# Reading a minibinder's interface with the CalB domain

The target is protein kinase C conserved region 2 (CalB) from Pleocyemata.

Target sequence: MEDLSYSPRGDLIIALKFVPPDAVSSRKARRSRGALHVLVKEAKSLAAARPHGTADPVCKGLLLPEKGKTSKQKTSVCRKTLNPTWNHTLIFEDTSLQELTERSLELSVWDHDRLGTSQFLGGCRLNLGKGKHGGRPVEWMEAAGMEVKLWEQMLERPNLWVEGSIMLRPTMDKPIYSSSMTE

Starting binder, our first baseline: GMIDVRILDENTGREFETEVDRDSLDAAAETVMEVLRENGITSFRVHAVAPADAEFVAELEAEAKRRLAAEQ

Predicted starting complex, target first:
């Protein structure tokens, strides 16, 4: 969508770390697989979506494809700012470096509304940019620039924080469901 | 259970996210209709946030479109 009234800009500053299975602690349970830690530090220069010219930003994280449990996480809500600082770590447990080569992290920033409905301010998708999952083209595996680079760095440097600034997209996708199928 | 859905206002490009009860199409559709009414939305799409919810959300969109048409 190209609309001059939508000049969505702003950057999301995050760090990623893959925490491998804890080799030093007892694994009482078992398949103690690793976890992806996502430090959502701050966003800068968000564009307000509501008339009052500010926002109550919250960042939501979704690890795709969804595997239940903790595939959805969110930060706290910052109030009345277009430059929120959250410093909130999202943790996506029960994963591995190999799995993460086939997964995608969506981070989206929303203007929280007291009525429970949020309005989108911008987002990104971090993955290897292959555009496919299981041999099928999927939009949620499309990524570019720092979205790919940061994911690559995380995969290459397990257990180390890698930090990056990601330019927020004005929309995550064109509507990917042709809902009506008024077939 | 509660799932997240996204609503795209096709006239303005605004996007919204809200929770709906996937165990009740009627309640879910009413939630969508409330978003439409509160934001003056007359042309829209509903997208699943999680791929596993895509089938339900397609049904939800169809139901909400039927309700909107009936209100007009």
């Amino acid at each position: 969508m190209e609309d001059l009234s939508y000049s969505p800009r702003g950057d999301l500053i995050i760090a990623l770390k893959f925490v491998p299975p804890d080799a030093v602690s007892s694994r009482k349970a078992r398949r103690s697989r690793g976890a992806l830690h996502v430090l959502v530090k701050e966003a800068k220069s968000l564009a307000a979506a509501r008339p009052h010219g500010t926002a109550d930003p919250v960042c939501k994280g979704l690890l795709l494809p969804e595997k239940g449990k903790t595939s959805k996480q969110k930060t706290s809500v910052c109030r009345k700012t277009l430059n929120p600082t959250w410093n909130h770590t999202l943790i996506f447990e029960d994963t591995s470096l190999q799995e993460l080569t086939e997964r995608s992290l969506e981070l989206s920033v929303w203007d929280h509304d007291r009525l429970g409905t949020s309005q989108f301010l911008g987002g990104c998708r971090l993955n290897l940019g292959k555009g496919k999952h299981g041999g099928r083209p999927v939009e949620w595996m499309e990524a570019a620039g720092m979205e790919v680079k940061l994911w690559e760095q995380m995969l290459e440097r397990p257990n180390l924080w890698v930090e990056g600034s990601i330019m927020l997209r004005p929309t995550m996708d064109k509507p990917i469901y042709s809902s009506s199928m008024t077939e | 259970g509660m799932i997240d859905v996204r609503i795209l206002d096709e006239n303005t490009g605004r996007e919204f996210e809200t929770e709906v009860d996937r165990d009740s199409l009627d309640a879910a559709a009413e939630t969508v209709m409330e978003v439409l009414r509160e934001n003056g939305i007359t042309s829209f799409r509903v997208h699943a946030v999680a791929p596993a919810d895509a089938e339900f959300v397609a049904e939800l969109e169809a139901e909400a479109k039927r309700r909107l048409a009936a209100e007009q």

Every structure and binding outcome here is a computed prediction, not a laboratory measurement.

## The binder's strands and its outer surface

The binder's Arg6, on the first strand, forms a salt bridge with target Glu106 and rests against Trp110. Does swapping Arg6 to Leu improve, impair or maintain binding?

Result: Predicted binding is maintained, and the baseline stays. Leucine still meets Trp110, though the binder shifts, so the salt bridge seems dispensable.

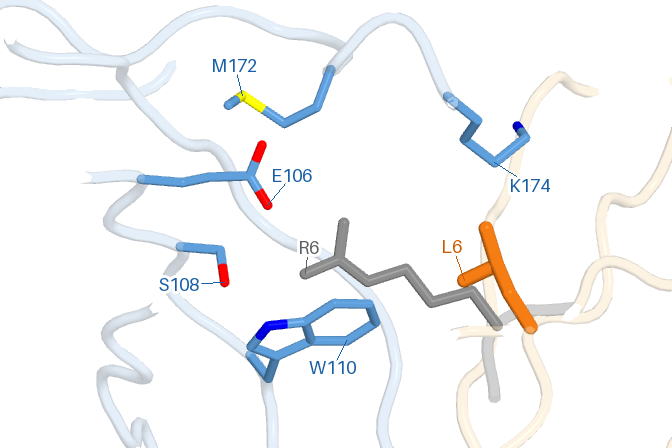
Arg6 to Leu, with the old side chain gray, the new one orange, and target residues, including Glu106 and Trp110, blue. Dashes in these pictures mark polar contacts in a single prediction; the discussion ignores those that don't recur across predictions.

The binder's Glu59, on the second helix, has no lasting target contact. Should we consider Glu59 to Arg a downgrade?

Result: No, a predicted lateral move, which is not kept. The binder shifts, but arginine finds no steady partner either.

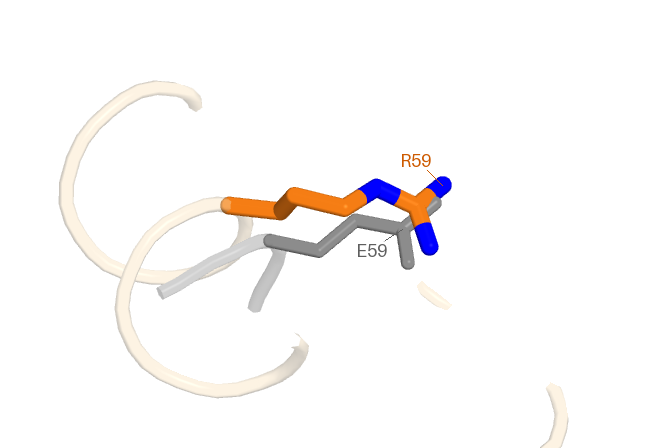
Glu59 to Arg, with no target residue close enough to draw.

The binder's Leu8 has no regular partner, while its second-strand Glu17 pairs with target Lys60, touches Trp110 and bonds backbone to backbone with Ser118. What do Leu8 to Ile and Glu17 to Asp together do to recognition?

Result: Predicted recognition suffers greatly, and the binder cannot be placed reliably. The shorter aspartate may fail to reach Lys60, but neither swap is tested alone.

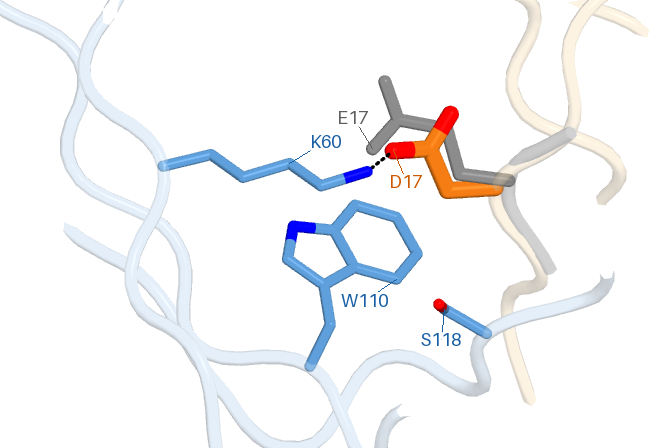
Glu17 to Asp, with target Lys60, Trp110 and Ser118.

## The helices and the strand beside them

The binder's Glu38, on the first helix, only grazes target Leu115. With Glu38 to Arg, would the binder hold on more firmly?

Result: Yes, more firmly in the prediction, and this becomes the baseline. Arginine lies against Leu115 and forms a salt bridge with target Asp113. A positive charge probably suits that acidic neighbour better than a negative one.

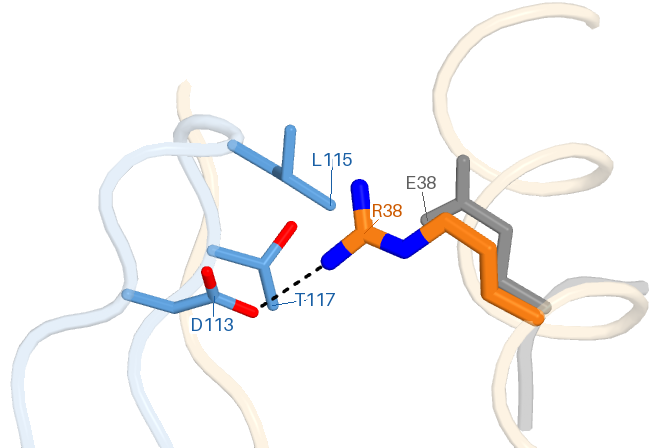
Glu38 to Arg, with target Asp113, Leu115 and Thr117.

The binder's Pro51, on the second helix, makes no consistent contact. Does Pro51 to Lys reduce the hold?

Result: No, the predicted hold becomes firmer, and Lys51 joins the baseline. It meets target Tyr177 and makes a backbone hydrogen bond with Glu66, while binder Arg45, Ala58 and Glu61 reach target Ser179. A longer, flexible side chain may help by reaching the tyrosine ring.

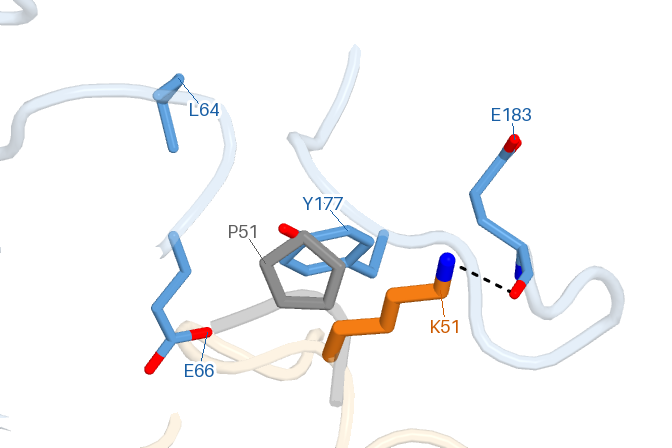
Pro51 to Lys, with target Glu66 and Tyr177.

The binder's Phe16, on the second strand, lies against target Thr117 and Gln119. Suppose someone claims that Phe16 to Met makes a better binder. Do you agree?

Result: Disagree; it is predicted to bind worse. Methionine keeps both neighbours and adds target Ser118, so the contacts do not explain the loss. Perhaps the rigid ring fits better.

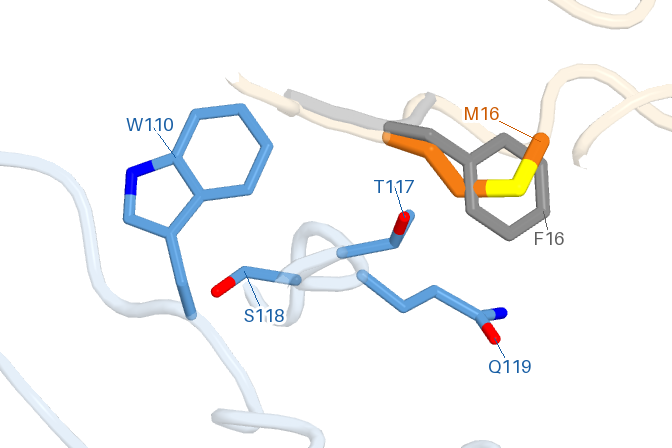
Phe16 to Met, with target Thr117, Ser118 and Gln119.

Target Thr117, which binder Phe16 touches, is also brushed by Val35 on the binder's first helix. What is your estimate for Phe16 to Gln with Val35 to Asn?

Result: The pair greatly impairs predicted binding. Gln16 keeps the ring's neighbours and Asn35 hydrogen-bonds to Thr117, while binder Arg45 and Glu61 lose their bonds to target Ser179. Making a hydrophobic patch polar may cost more than the new bond repays, though each swap's share is unknown.

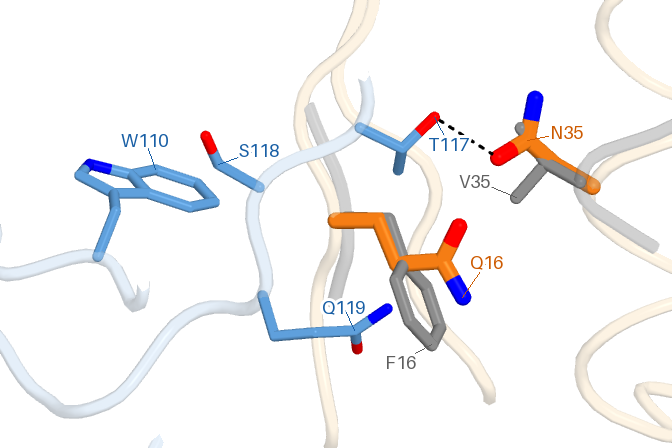
Phe16 to Gln and Val35 to Asn, with target Thr117 and Gln119.

The binder's Met33, on the first helix, has no stable target partner. Is Met33 to Gln a step down?

Result: No, essentially a sideways step in the prediction, and Met33 stays. Glutamine also leaves the target alone, which may explain the tolerance.

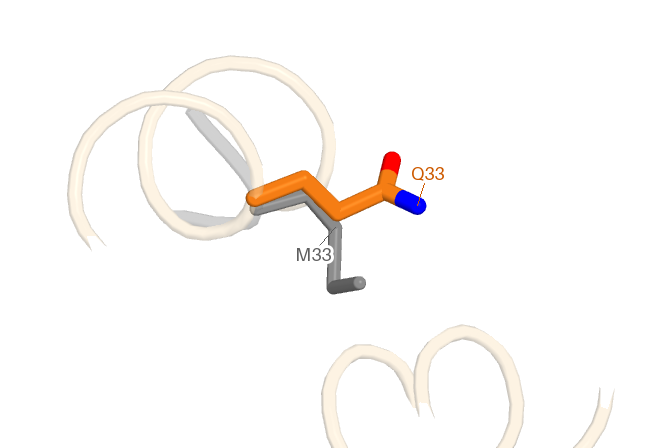
Met33 to Gln, with no target residue close enough to draw.

## Around target Tyr177 and Trp110

The binder's Lys51 touches target Tyr177 and has its backbone bond with Glu66. How does Lys51 to Arg affect recognition?

Result: Modelled recognition looks essentially the same, so lysine stays. Arginine keeps Tyr177 but loses the Glu66 bond, suggesting that the ring contact matters more.

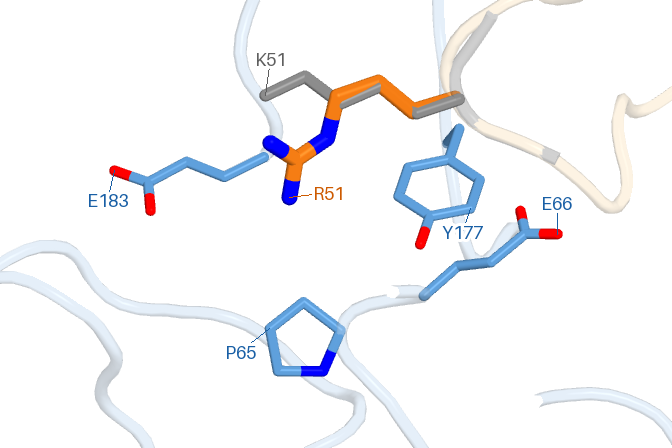
Lys51 to Arg, with target Glu66 and Tyr177.

Val49, in a binder loop, lightly brushes target Leu62, Glu66, Lys72 and Tyr177. Would Val49 to Tyr give a firmer grip?

Result: No, the predicted grip is weaker. Tyrosine settles against Leu62, but other contacts rearrange: binder Glu15 leaves target Trp110, and binder Arg6 nears the like-charged target Arg125. The bulky ring may disturb the surrounding fit.

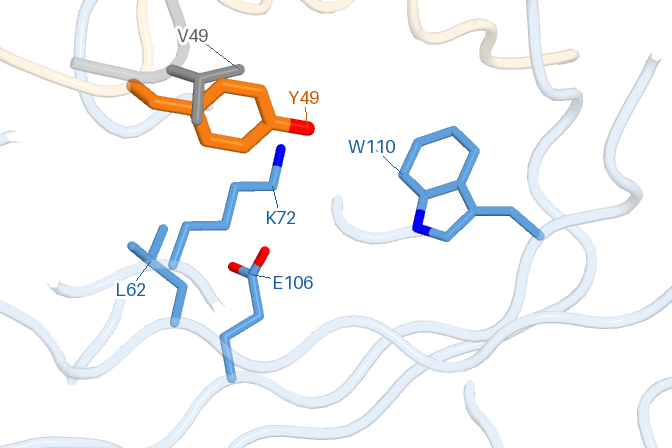
Val49 to Tyr, with target Leu62, Lys72 and Trp110.

Return to binder Lys51 and its target partners, Tyr177 and Glu66. Does Lys51 to Met, which removes the charge, loosen the hold?

Result: No, the computed hold is about the same, and lysine remains. Methionine keeps Tyr177, while the binder's hydrogen bonds to target Glu66 and Ser179 disappear. A long side chain against the ring appears sufficient.

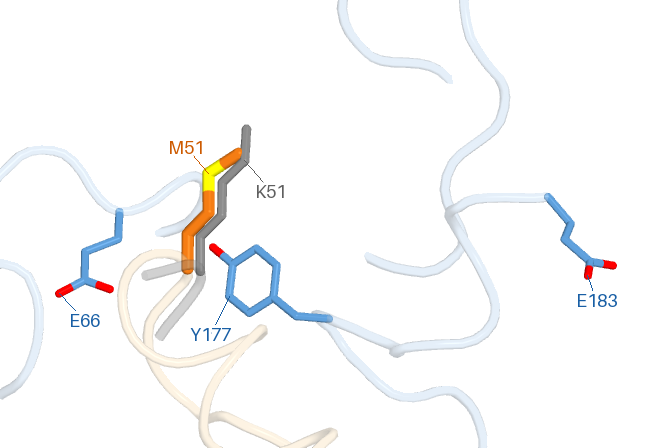
Lys51 to Met, with target Glu66 and Tyr177.

The binder's second-strand Glu15 lies against target Trp110 and Phe120, pairing backbones with the latter, and its second-helix Ala54 touches target Thr182. The claim is that Glu15 to Leu with Ala54 to Leu beats the baseline. Agree or disagree?

Result: Agree; it is predicted to bind far better, and both swaps enter the baseline. Leu15 keeps glutamate's contacts, Leu54 meets target Tyr177, and binder Leu8 reaches target Asp173, although contacts with target Ser179 go. Leucine probably suits these aromatic surfaces, but neither swap can take the credit alone.

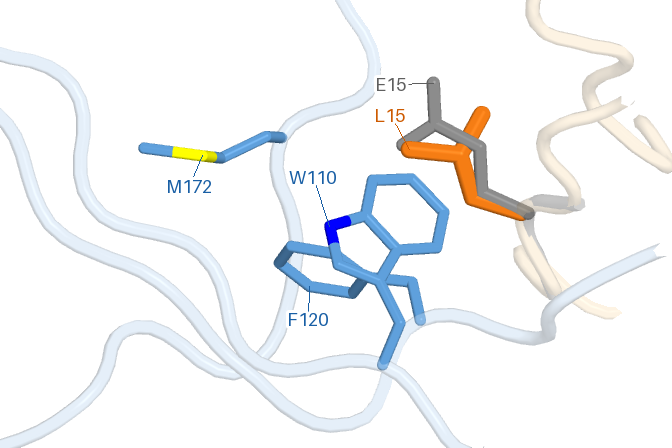
Glu15 to Leu, with target Trp110, Phe120 and Met172.

The binder's Leu54 now leans on target Tyr177. Will Leu54 to Ile improve, impair or maintain binding?

Result: It is expected to maintain binding, and leucine stays. Isoleucine meets the same ring, so the exact branching seems unimportant.

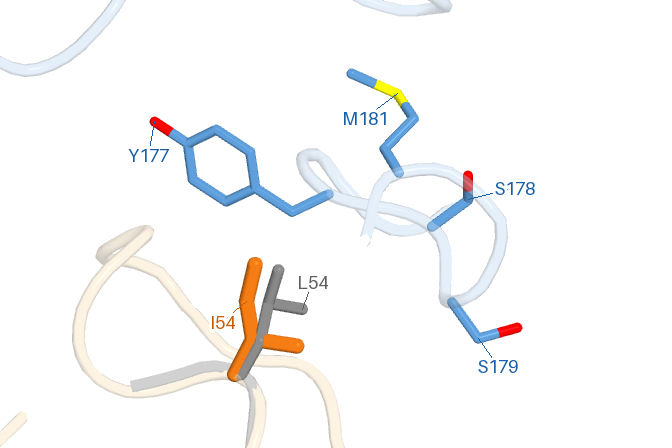
Leu54 to Ile, with target Tyr177, Ser178 and Ser179.

The binder's Arg6 still contacts target Glu106 and Trp110, but now sits near the positive target Arg125. Should Arg6 to Tyr count as a downgrade?

Result: Yes, a predicted downgrade. Tyrosine touches target Trp110 and Pro175 and hydrogen-bonds to Lys72, which loses its salt bridge to binder Asp4. Binder Leu8 also leaves target Asp173. Since leucine is tolerated without the Glu106 bridge in the starting design, these disturbances are the likelier cause.

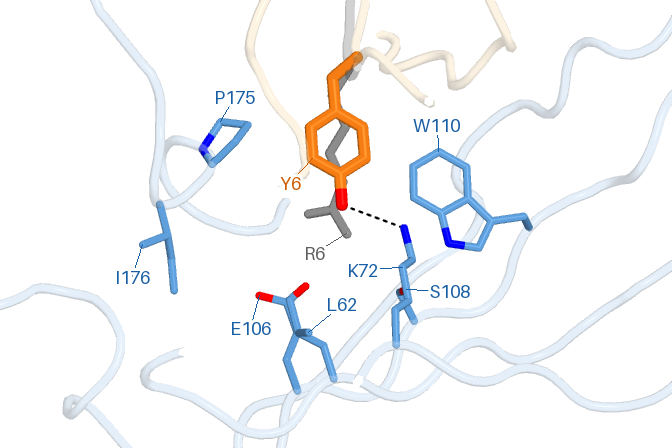
Arg6 to Tyr, with target Lys72, Glu106, Trp110 and Pro175.

The binder's Val49 now skims target Leu62, Glu66, Ile176 and Tyr177. Would Val49 to Ile hold the target more firmly?

Result: No, about as firmly in the prediction, and valine stays. Isoleucine rests against Leu62, as tyrosine does, so that contact seems to offer little, with the smaller side chain perhaps easier to accommodate.

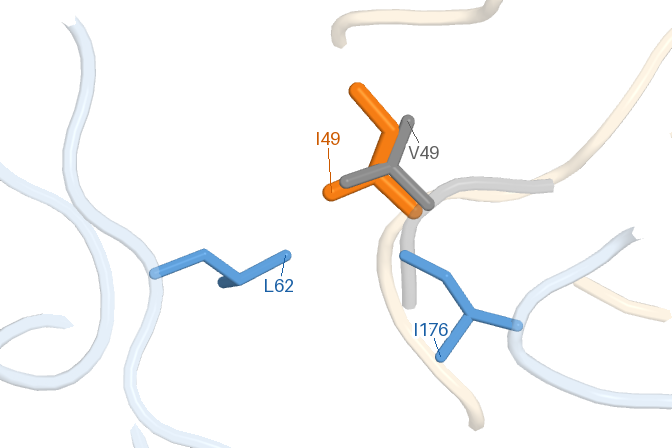
Val49 to Ile, with target Leu62 and Ile176.

## The first helix and first strand

The binder's Ala27, on the first helix, lacks a persistent target contact. What does Ala27 to Ser do to recognition?

Result: Predicted recognition is essentially unchanged, and alanine stays. Serine finds no partner, and binder Arg38 loses a hydrogen bond to target Thr117 at no evident cost.

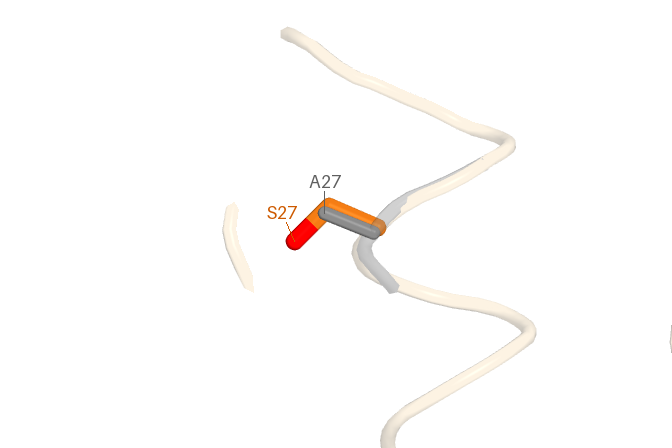
Ala27 to Ser, with no target residue close enough to draw.

In the baseline, binder Arg38 touches target Leu115 and hydrogen-bonds to Thr117. Does Arg38 to Lys reduce the hold?

Result: No, the modelled hold is about the same, and arginine stays. Lysine instead forms a salt bridge with target Asp113, supporting the idea that positive charge is what counts here.

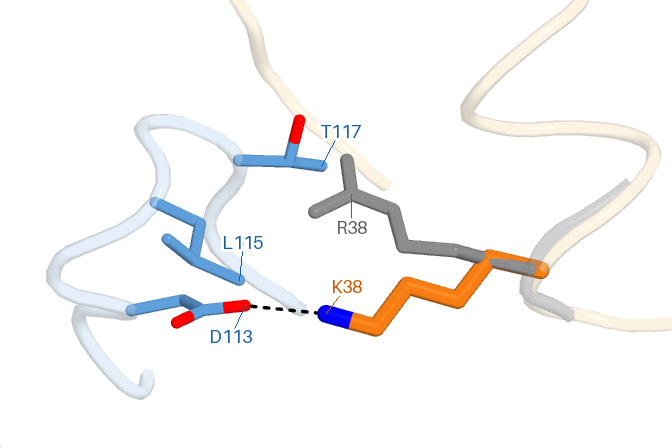
Arg38 to Lys, with target Asp113, Leu115 and Thr117.

The binder's Arg6 contacts target Glu106 and Trp110, and its Val35 rests on target Thr117. Would you agree that Arg6 to Asn with Val35 to Asn makes a better binder?

Result: Disagree; predicted binding is far worse. Asn6 hardly reaches Trp110, while Asn35 touches and hydrogen-bonds to Thr117. Lost tryptophan packing, a polar residue at position 35, or both could be responsible.

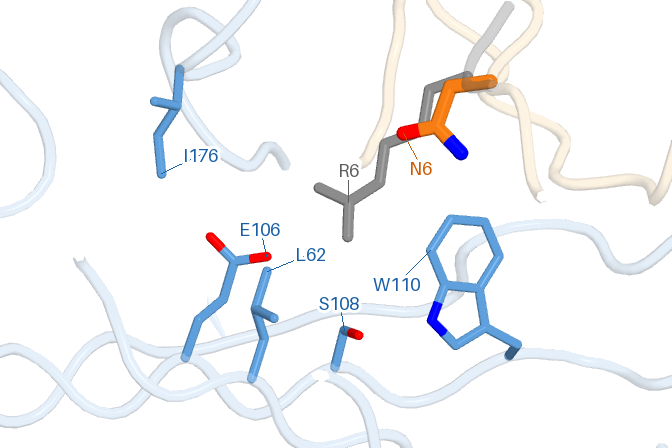
Arg6 to Asn, with target Glu106 and Trp110.

## The whole interface

The best design carries Glu15 to Leu, Glu38 to Arg, Pro51 to Lys and Ala54 to Leu, and is predicted to bind far better than the start.

Final sequence: GMIDVRILDENTGRLFETEVDRDSLDAAAETVMEVLRRNGITSFRVHAVAKADLEFVAELEAEAKRRLAAEQ

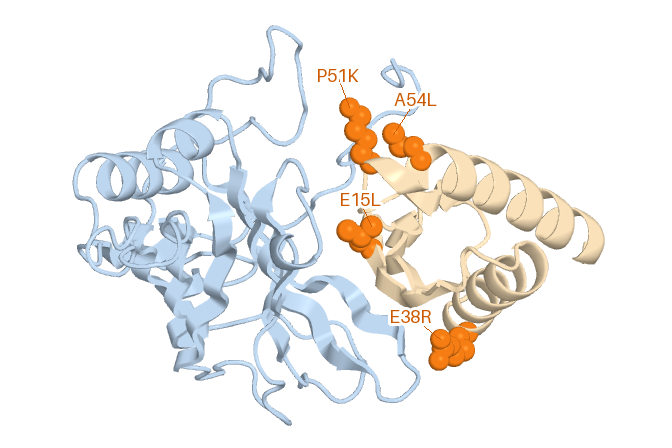
The final complex, with the target pale blue, the binder pale orange and the changed side chains as orange spheres.

What does this target want? The predictions favor a binder strand that pairs backbones with target Ser118 and Phe120, carrying Leu15, Phe16 and Glu17, the last reaching target Lys60. They favor a positive side chain at binder position 38 near target Asp113, and, against target Tyr177, a long side chain at 51 with leucine or isoleucine at 54. The benefit at 15 and 54 is seen only jointly. At position 6, arginine or leucine can cover target Trp110.

The predictions disfavor tyrosine at binder positions 6 and 49, and methionine at 16. Asn6, Gln16, Asn35, and Ile8 with Asp17 also deserve caution, though each appears only in a double swap. Swaps at 27, 33 and 59, which lack steady target contacts, make little predicted difference.